Scientist: What surface of the target does this binder cover?

Colleague: The target is a CENP-V/GFA domain-containing protein from Aulographales. The binder, a 66-residue minibinder with three helices, lies across a patch of strands and the loops and helical segments around them.

Scientist: Here is the target sequence: MSEQKHEPVLPAEDPDAPKYTYTGNCHCAANVFTADFTSGPNEGAQATCCNCSICSKNGDHFVYTKDANVTFLKGGIDNGLTKYEFGPKRIAHYFCPTCGTSMCARSVDPTFFPGMTALNVRAFKDIDMQAVALRQVNGKAHGDPYPH

And the starting binder: GFSDYEYVFFIDAAYEIIERKKEATSDEETYEQLAELRDELKELAERGLSDEEFEELMERIMRIRS

Co-folded model of the target and the binder:
């Protein structure tokens, strides 16, 4: 278990693949981003709905892209958002300290899926949440429970 | 072992690896093997895998050449 390396490197994106650009912001708009996807929620990509301790409390519905595909035009991970780490501190969740919007999560452990950003689709501008396809993940039943 | 809040990253990474391998292969048998693993991953992710089950599934995914 702890011996298995998280070596799988996500394959490079096809340079000829389509690029769909999304914008998003927290409710107060102190934090504004663009995110590029080869297939995003409007193109049929599923957002992950996980029942784990943190995702349940935040209402996060995650889609993933590489860090380089996310650009903050205002605020952001290094300026504007508050970083929240807990437990073994492998994953950081980022939220707007002014309005509370849960924006994204990233691994902060270089041995644990580095270079991926999980974006909360609820932060996307003009997204129809009822139209977003969801993928259910039962994190609560899998891992060691978080005590809160 | 991995915590409930780390599980989602594993599952989503496994899905991404499968999809990228499916995109990279021109071999029908390989494509079908990956599609079957994706269906298995979906069922197990909704049920909740043990660490051992996930590690076995990931090993199977990684063994498939694309």
């Amino acid at each position: 278990m702890s011996e298995q390396k998280h070596e799988p490197v996500l394959p490079a994106e096809d340079p000829d693949a389509p690029k769909y650009t999304y914008t998003g912001n927290c409710h107060c708009a102190a934090n504004v981003f663009t995110a590029d996807f080869t297939s995003g929620p409007n193109e049929g990509a599923q957002a992950t709905c996980c029942n784990c301790s943190i995702c349940s409390k935040n209402g996060d519905h995650f889609v993933y892209t590489k860090d380089a595909n996310v650009t903050f035009l205002k605020g952001g991970i290094d300026n504007g958002l508050t970083k929240y780490e807990f437990g073994p501190k492998r994953i950081a969740h980022y939220f707007c300290p002014t309005c509370g919007t849960s924006m994204c999560a990233r691994s902060v452990d270089p041995t644990f899926f580095p270079g991926m950003t999980a974006l909360n689709v609820r932060a996307f501008k003009d997204i129809d949440m009822q139209a977003v396809a969801l993928r259910q993940v039962n994190g609560k039943a899998h891992g060691d429970p978080y005590p809160h | 072992g991995f915590s409930d809040y780390e599980y989602v990253f594993f599952i989503d990474a496994a899905y991404e690896i499968i999809e990228r391998k499916k995109e990279a292969t021109s071999d029908e048998e390989t494509y079908e093997q990956l599609a079957e693993l994706r269906d298995e991953l979906k069922e197990l992710a909704e049920r909740g895998l043990s660490d051992e089950e996930f590690e076995e599934l990931m090993e199977r995914i990684m063994r498939i050449r694309s």

What evidence do we have?

Colleague: Every structure and binding outcome here comes from computation, with no experimental measurement behind it. Each mutant of the binder is compared with the best so far, the working design.

Scientist: What does Phe9→Ile do in the first helix?

Colleague: Predicted affinity is about unchanged, and Phe9 stays. Its ring touches target Tyr64, Ile91, Ala105 and Phe112, while isoleucine reaches only Ile91. New contacts from the binder's third helix may compensate.

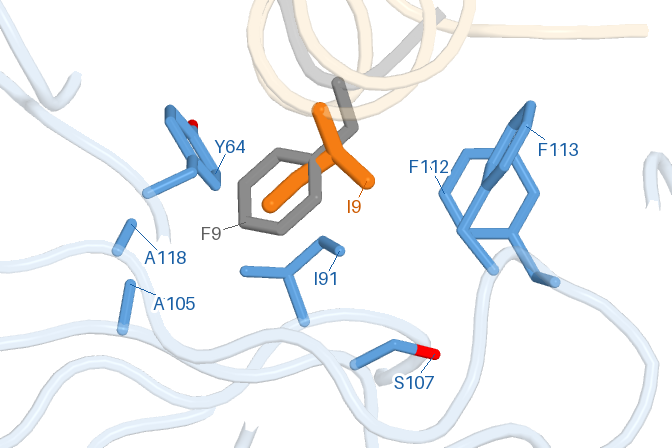
Phe9→Ile near target Tyr64, Ile91 and Phe112, with the old side chain gray, the new one orange and target residues blue. The close-ups each come from a single predicted structure, whose polar contacts are dashed; the text goes by what most predictions agree on, which may be fewer bonds.

Scientist: What about Tyr7→Ala, Ala14→Leu and Glu23→Arg in the first helix, with Ala45→Glu in the second?

Colleague: This mutant is predicted to improve binding and becomes the working design. Ala7 keeps only target His142 among tyrosine's partners, but Leu14 now meets target Phe113. Arg23 and Glu45 form salt bridges with target Glu13 and Arg135, respectively. Charge pairing and added nonpolar contact plausibly help, though no single mutation can be credited.

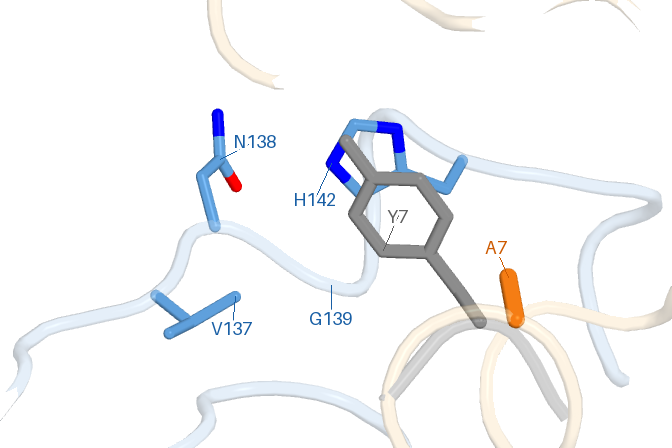
Tyr7→Ala beside target Val137, Asn138, Gly139 and His142.

Scientist: And Phe2→Gly, in the opening loop?

Colleague: Predicted affinity decreases. Glycine keeps the backbone hydrogen bond to target Asp144, but has no side chain to replace the ring lying against target Arg90 and Phe112.

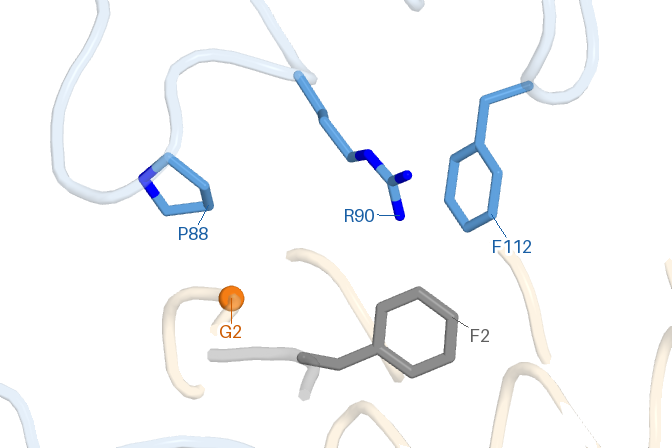
Phe2→Gly near target Pro88, Arg90 and Phe112.

Scientist: How does Phe2→Val fare with Ile11→Asp in the first helix?

Colleague: It scores below the working design. Val2 only grazes the target, losing the Phe112 contact and the Asp144 hydrogen bond. Position 11 moves from target His142 to Val137, a nonpolar neighbor unlikely to suit a carboxylate. Either mutation could be responsible.

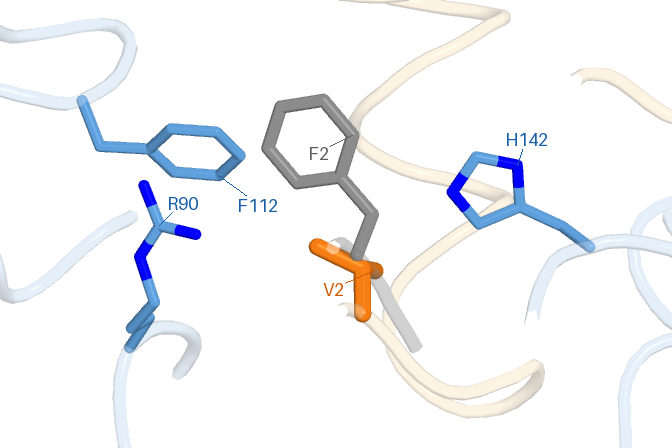
Phe2→Val near target Arg90, Phe112 and His142.

Scientist: What happens with Tyr5→Phe, in the first helix?

Colleague: Predicted affinity increases greatly, and the mutation is carried forward. Tyrosine touches only target Cys52 and Ile54. Phenylalanine keeps both and adds Cys55, Phe62, Ile91, His93 and Ala105. Burying a hydroxyl without a partner is costly, so removing it probably lets the ring settle into this largely nonpolar pocket.

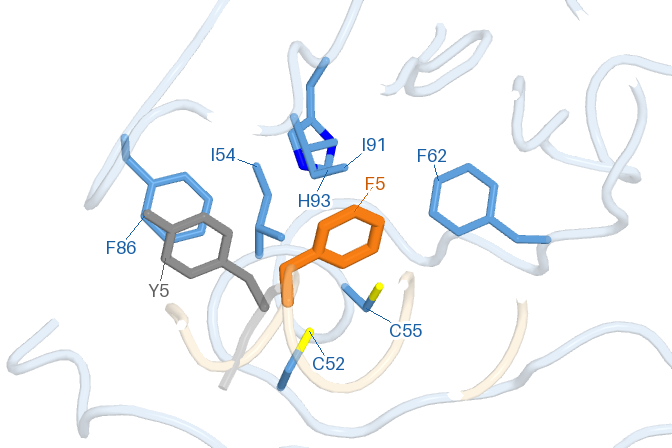
Tyr5→Phe among target Cys52, Ile54, Cys55, Phe62, Ile91 and His93.

Scientist: And Phe5→Tyr together with Met58→Ile in the third helix?

Colleague: The calculation strongly disfavors the pair. Tyr5 leaves the pocket for target loop residues Phe86, Gly87, Pro88 and Tyr146. Ile58 keeps target Pro8 and adds Phe112 and Phe113. Given the previous mutant, the restored hydroxyl is the likelier cause.

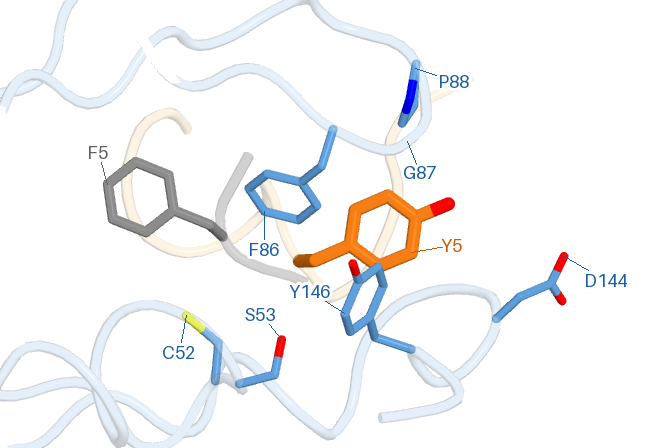
Phe5→Tyr near target Phe86, Gly87, Pro88 and Tyr146.

Scientist: What of Asp4→Glu, Glu6→Tyr, Phe9→Gln and Tyr15→Phe, all in the first helix?

Colleague: They score far below the working design, and the binder cannot be placed reliably. At risk are Asp4's hydrogen bonds to target Ser53, Glu6's salt bridge to target Arg90 and Phe9's nonpolar contacts, but their separate costs are unknown.

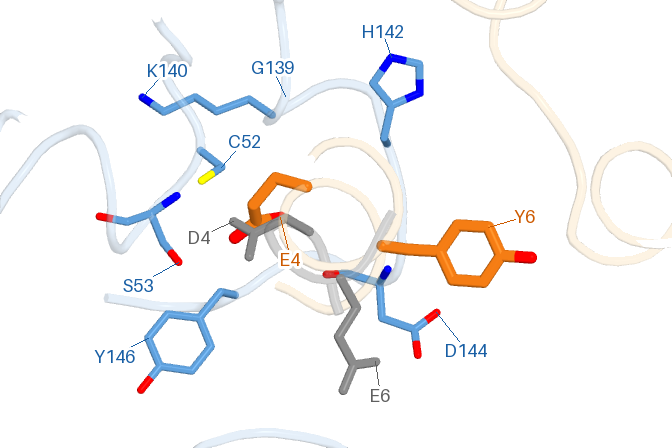
Asp4→Glu and Glu6→Tyr, overlaid on the earlier design's pose, near target Cys52, Ser53 and His142.

Scientist: Suppose we combine Glu6→Lys, Asp12→Pro and Tyr15→His with the loop mutation Leu49→His?

Colleague: Predicted affinity decreases sharply, and the binder shifts. Lys6 loses glutamate's hold on target Lys89 and Arg90. Pro12 gives up hydrogen bonds to target Thr48 and Tyr64 and a salt bridge to Arg135, and may distort the first helix. His15 and His49 gain hydrogen bonds to target Arg135 and His142, apparently too little to compensate.

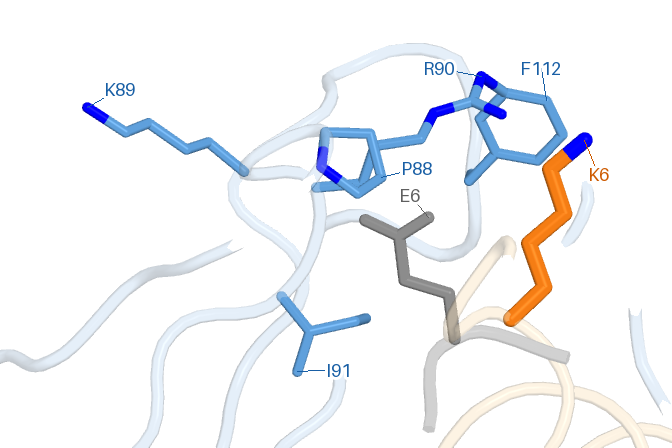
Glu6→Lys beside target Pro88, Lys89 and Arg90.

Scientist: How about Ala7→Val with Glu45→Met?

Colleague: That is predicted to impair binding. Val7 touches target His142 just as alanine does. Met45 keeps a backbone hydrogen bond to that histidine but trades the salt bridge with target Arg135 for contact with Val137. The lost charge pair is a plausible cause.

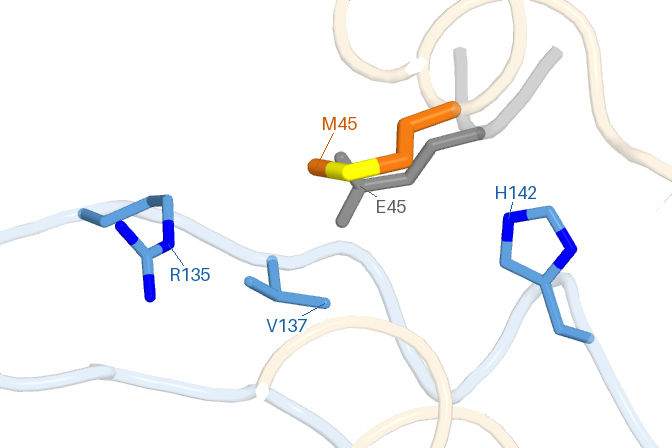
Glu45→Met near target Arg135, Val137 and His142.

Scientist: What does Phe2→Gly do now that Phe5 is present?

Colleague: It is strongly disfavored by the calculation. The ring's contacts with target Arg90 and Phe112 disappear, as do Glu6's salt bridge to Arg90 and a hydrogen bond from Asp4 to target Ser53. Phe2 may help hold the start of the helix in position.

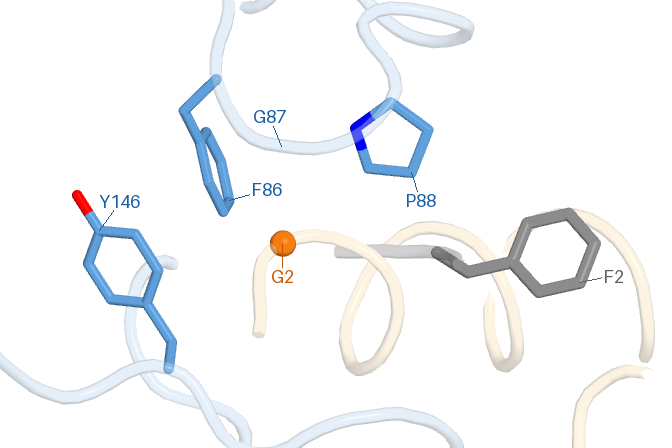
Phe2→Gly, with the old binder overlaid on the new pose, near target Phe86, Pro88 and Tyr146.

Scientist: And Arg63→His, in the third helix?

Colleague: It scores about level with the working design, so Arg63 stays. Both side chains rest against target His6. Histidine adds a hydrogen bond there, with no evident predicted benefit.

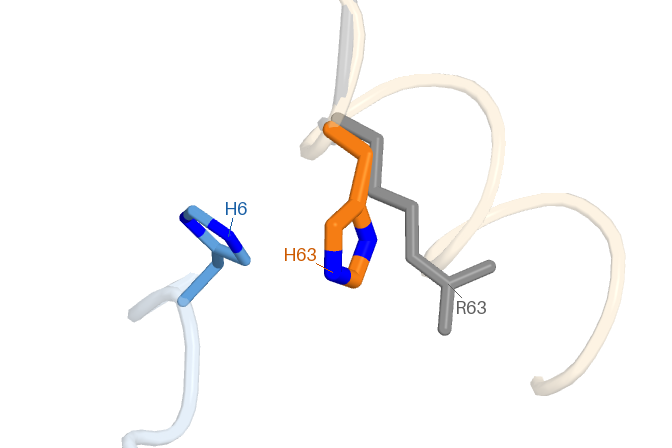
Arg63→His beside target His6.

Scientist: What about Phe9→His?

Colleague: It is predicted to impair binding severely. Phe9 lies against target Tyr64, Ile91, Ser107, Met116 and Ala118. With histidine, the binder shifts, and His9 hydrogen-bonds to target His93 in the pocket Phe5 otherwise fills. Since isoleucine is tolerated in the starting design, polarity may be the difficulty.

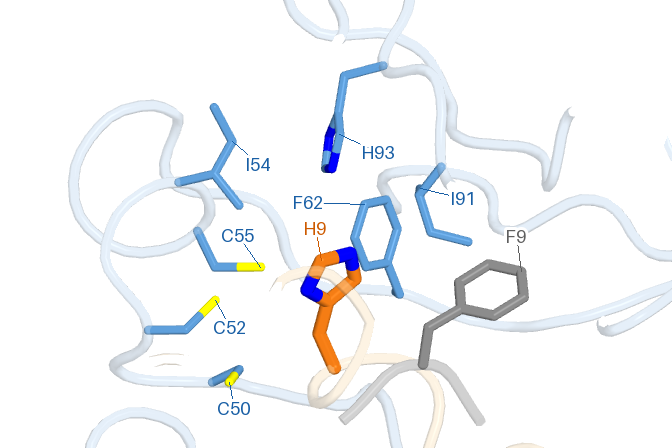
Phe9→His among target Cys50, Cys52, Cys55, Phe62 and His93.

Scientist: How do Ile11→Asp and Glu16→Ile do, in the first helix?

Colleague: Predicted affinity decreases steeply. Position 11 exchanges target His142 for a salt bridge with Arg135, and position 16 moves from target Leu10 to Tyr64. Binder Ile17 and Arg20 also lose Leu10, so loosening that target loop may outweigh the new charge pair.

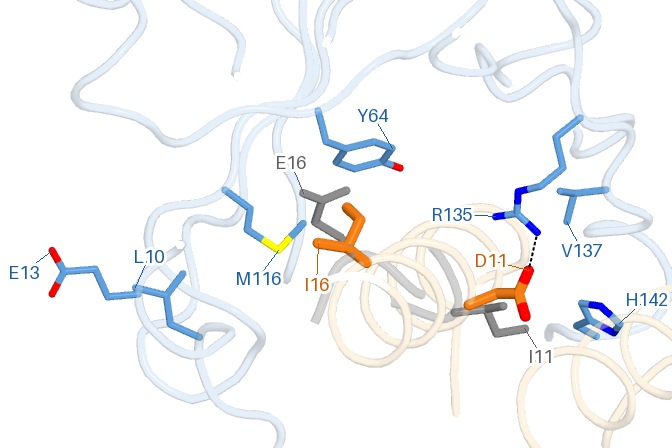
Glu16→Ile and Ile11→Asp near target Leu10, Tyr64, Arg135 and His142.

Scientist: And Phe5→Leu, Glu6→Arg, Ala13→Arg and Glu45→Arg?

Colleague: This mutant scores far below the working design, with no dependable placement. Arginines replace the glutamates paired with target Arg90 and Arg135, inviting repulsion. Another replaces the small Ala13 against target Phe113 and Met116, and leucine may fill Phe5's pocket less well. Any of these could contribute.

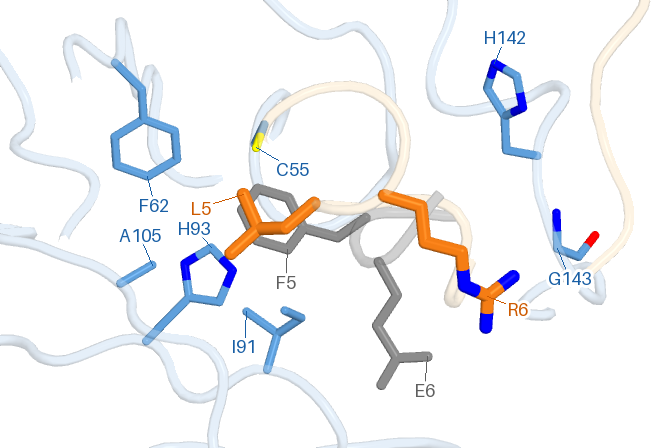
Phe5→Leu and Glu6→Arg with target Phe62, Ile91, His93 and His142.

Scientist: What comes of Phe2→Asp with Val8→Ser in the first helix?

Colleague: The calculation heavily disfavors them. The binder shifts, and position 2 leaves target Arg90, Phe112 and Asp144 for Lys140. Ser8 keeps valine's partners, target Cys50 and Val137, but offers less nonpolar surface. The result fits the other Phe2 replacements, though serine may share the blame.

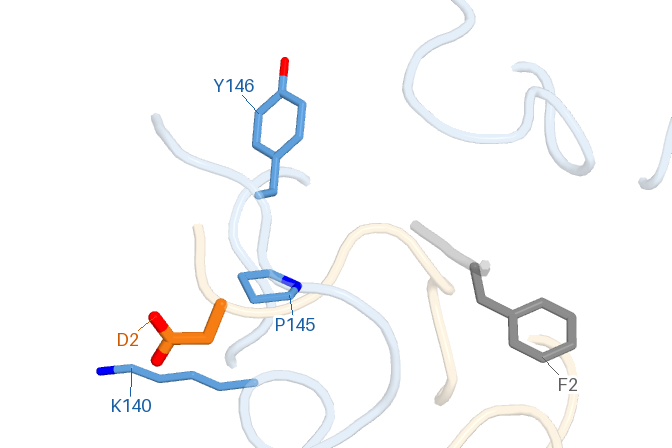
Phe2→Asp, with the old binder overlaid on the new pose, near target Lys140, Pro145 and Tyr146.

Scientist: What about Glu6→Lys, Ala7→Asp, Phe10→Tyr and Leu14→Pro?

Colleague: They are predicted to impair binding greatly, and no trustworthy arrangement emerges. Lysine reverses the charge facing target Arg90, aspartate puts a charge by target His142, and tyrosine adds a hydroxyl near target Phe112 and Phe113. Proline replaces another Phe113 partner and could kink the helix. The causes cannot be separated.

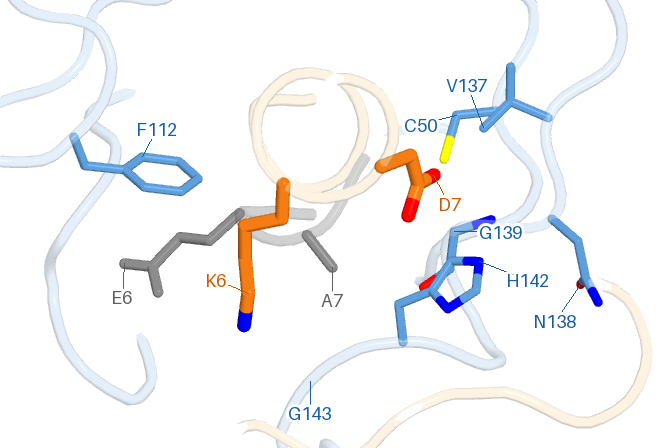
Glu6→Lys and Ala7→Asp with target Phe112, Val137 and His142.

Scientist: And Asp12→Gln with Ala24→Arg, both in the first helix?

Colleague: The pair scores above the working design and is carried forward. Gln12 replaces the salt bridge to target Arg135 with a hydrogen bond. It loses aspartate's hydrogen bonds to target Thr48 and Tyr64, but still touches Tyr64 and reaches Met116. Binder Phe9 and Arg20 also gain contacts. Position 24 has no lasting target contact either way, so glutamine seems the likelier contributor, though neither mutation is tested alone.

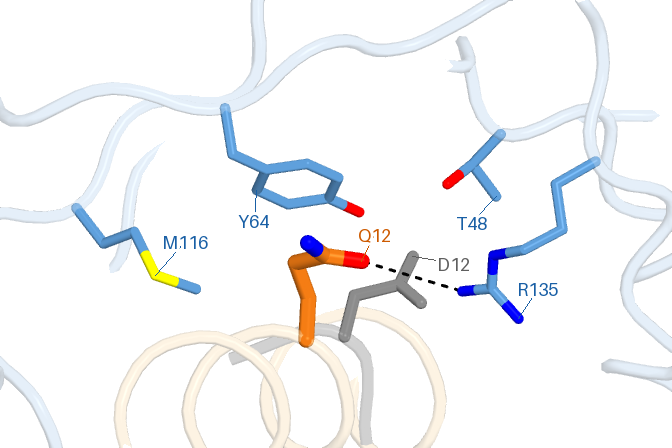
Asp12→Gln among target Thr48, Tyr64, Met116 and Arg135.

Scientist: How do Asp4→Glu, Phe5→Trp, Glu46→Lys and Met58→Lys fare?

Colleague: Predicted affinity decreases greatly. Trp5 sits outside the pocket, against target Cys52, Phe86, Pro88 and Tyr146, probably because it is too bulky. Glu4 keeps the hydrogen bonds to target Ser53, Lys46 in the second helix keeps its backbone bond to target Asn138, and Lys58 gains a salt bridge with target Glu7. That leaves the vacated pocket as the main suspect.

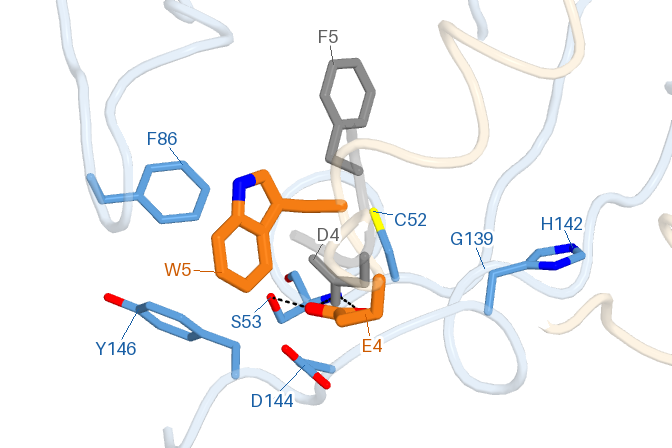
Phe5→Trp and Asp4→Glu near target Cys52, Ser53, Phe86 and Tyr146.

Scientist: What does Glu6→Arg do alone?

Colleague: It is strongly disfavored by the calculation. Glu6 forms a salt bridge with target Arg90 and hydrogen-bonds to the backbone of Lys89 and Arg90, whereas arginine finds no stable partner. This loop appears to need a negatively charged hydrogen-bond acceptor.

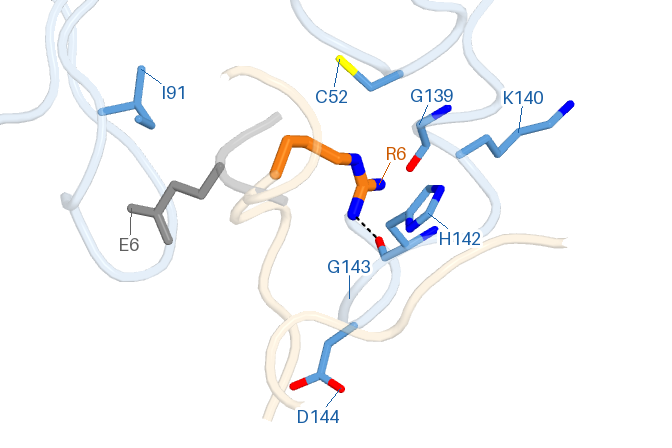
Glu6→Arg with target Ile91, Lys140, His142 and Asp144.

Scientist: Which design comes out best overall?

Colleague: The one carrying Tyr5→Phe, Tyr7→Ala, Asp12→Gln, Ala14→Leu, Glu23→Arg, Ala24→Arg and Ala45→Glu. It scores far above the start, and its interface is predicted with confidence.

Its sequence is: GFSDFEAVFFIQALYEIIERKKRRTSDEETYEQLAELRDELKELEERGLSDEEFEELMERIMRIRS

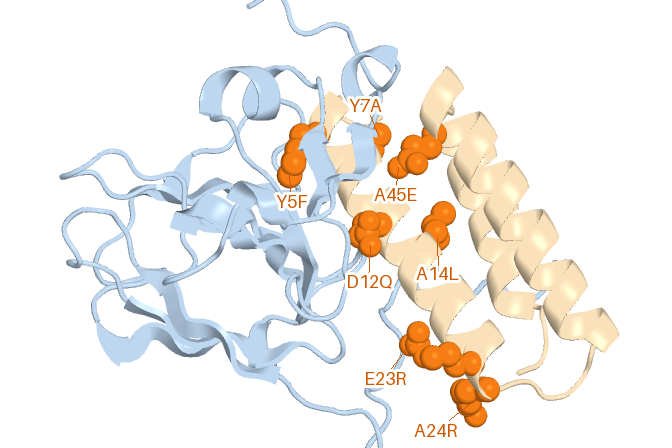
The final complex, with the target pale blue, the binder pale orange and side chains that differ from the start as orange spheres.

Scientist: So what does this target want from a binder?

Colleague: The predictions favor an interface anchored near the start of the first helix. Single mutations give the clearest evidence: Phe5 in the pocket lined by target Phe62, Ile91 and His93, Glu6 paired with target Arg90, and Phe2 against target Phe112. Position 9 appears to want a nonpolar side chain near target Ile91.

Combined mutations give weaker support to Glu45 and Gln12 as acidic and neutral polar partners for target Arg135. Added hydrogen bonds or salt bridges do not by themselves guarantee higher predicted affinity.

The predictions argue against a hydroxyl, and probably a larger ring, at position 5, a positive charge at 6, histidine at 9 and losing the ring at 2. Aspartate at 11 and prolines in the first helix also look best avoided, though they appear only alongside other mutations.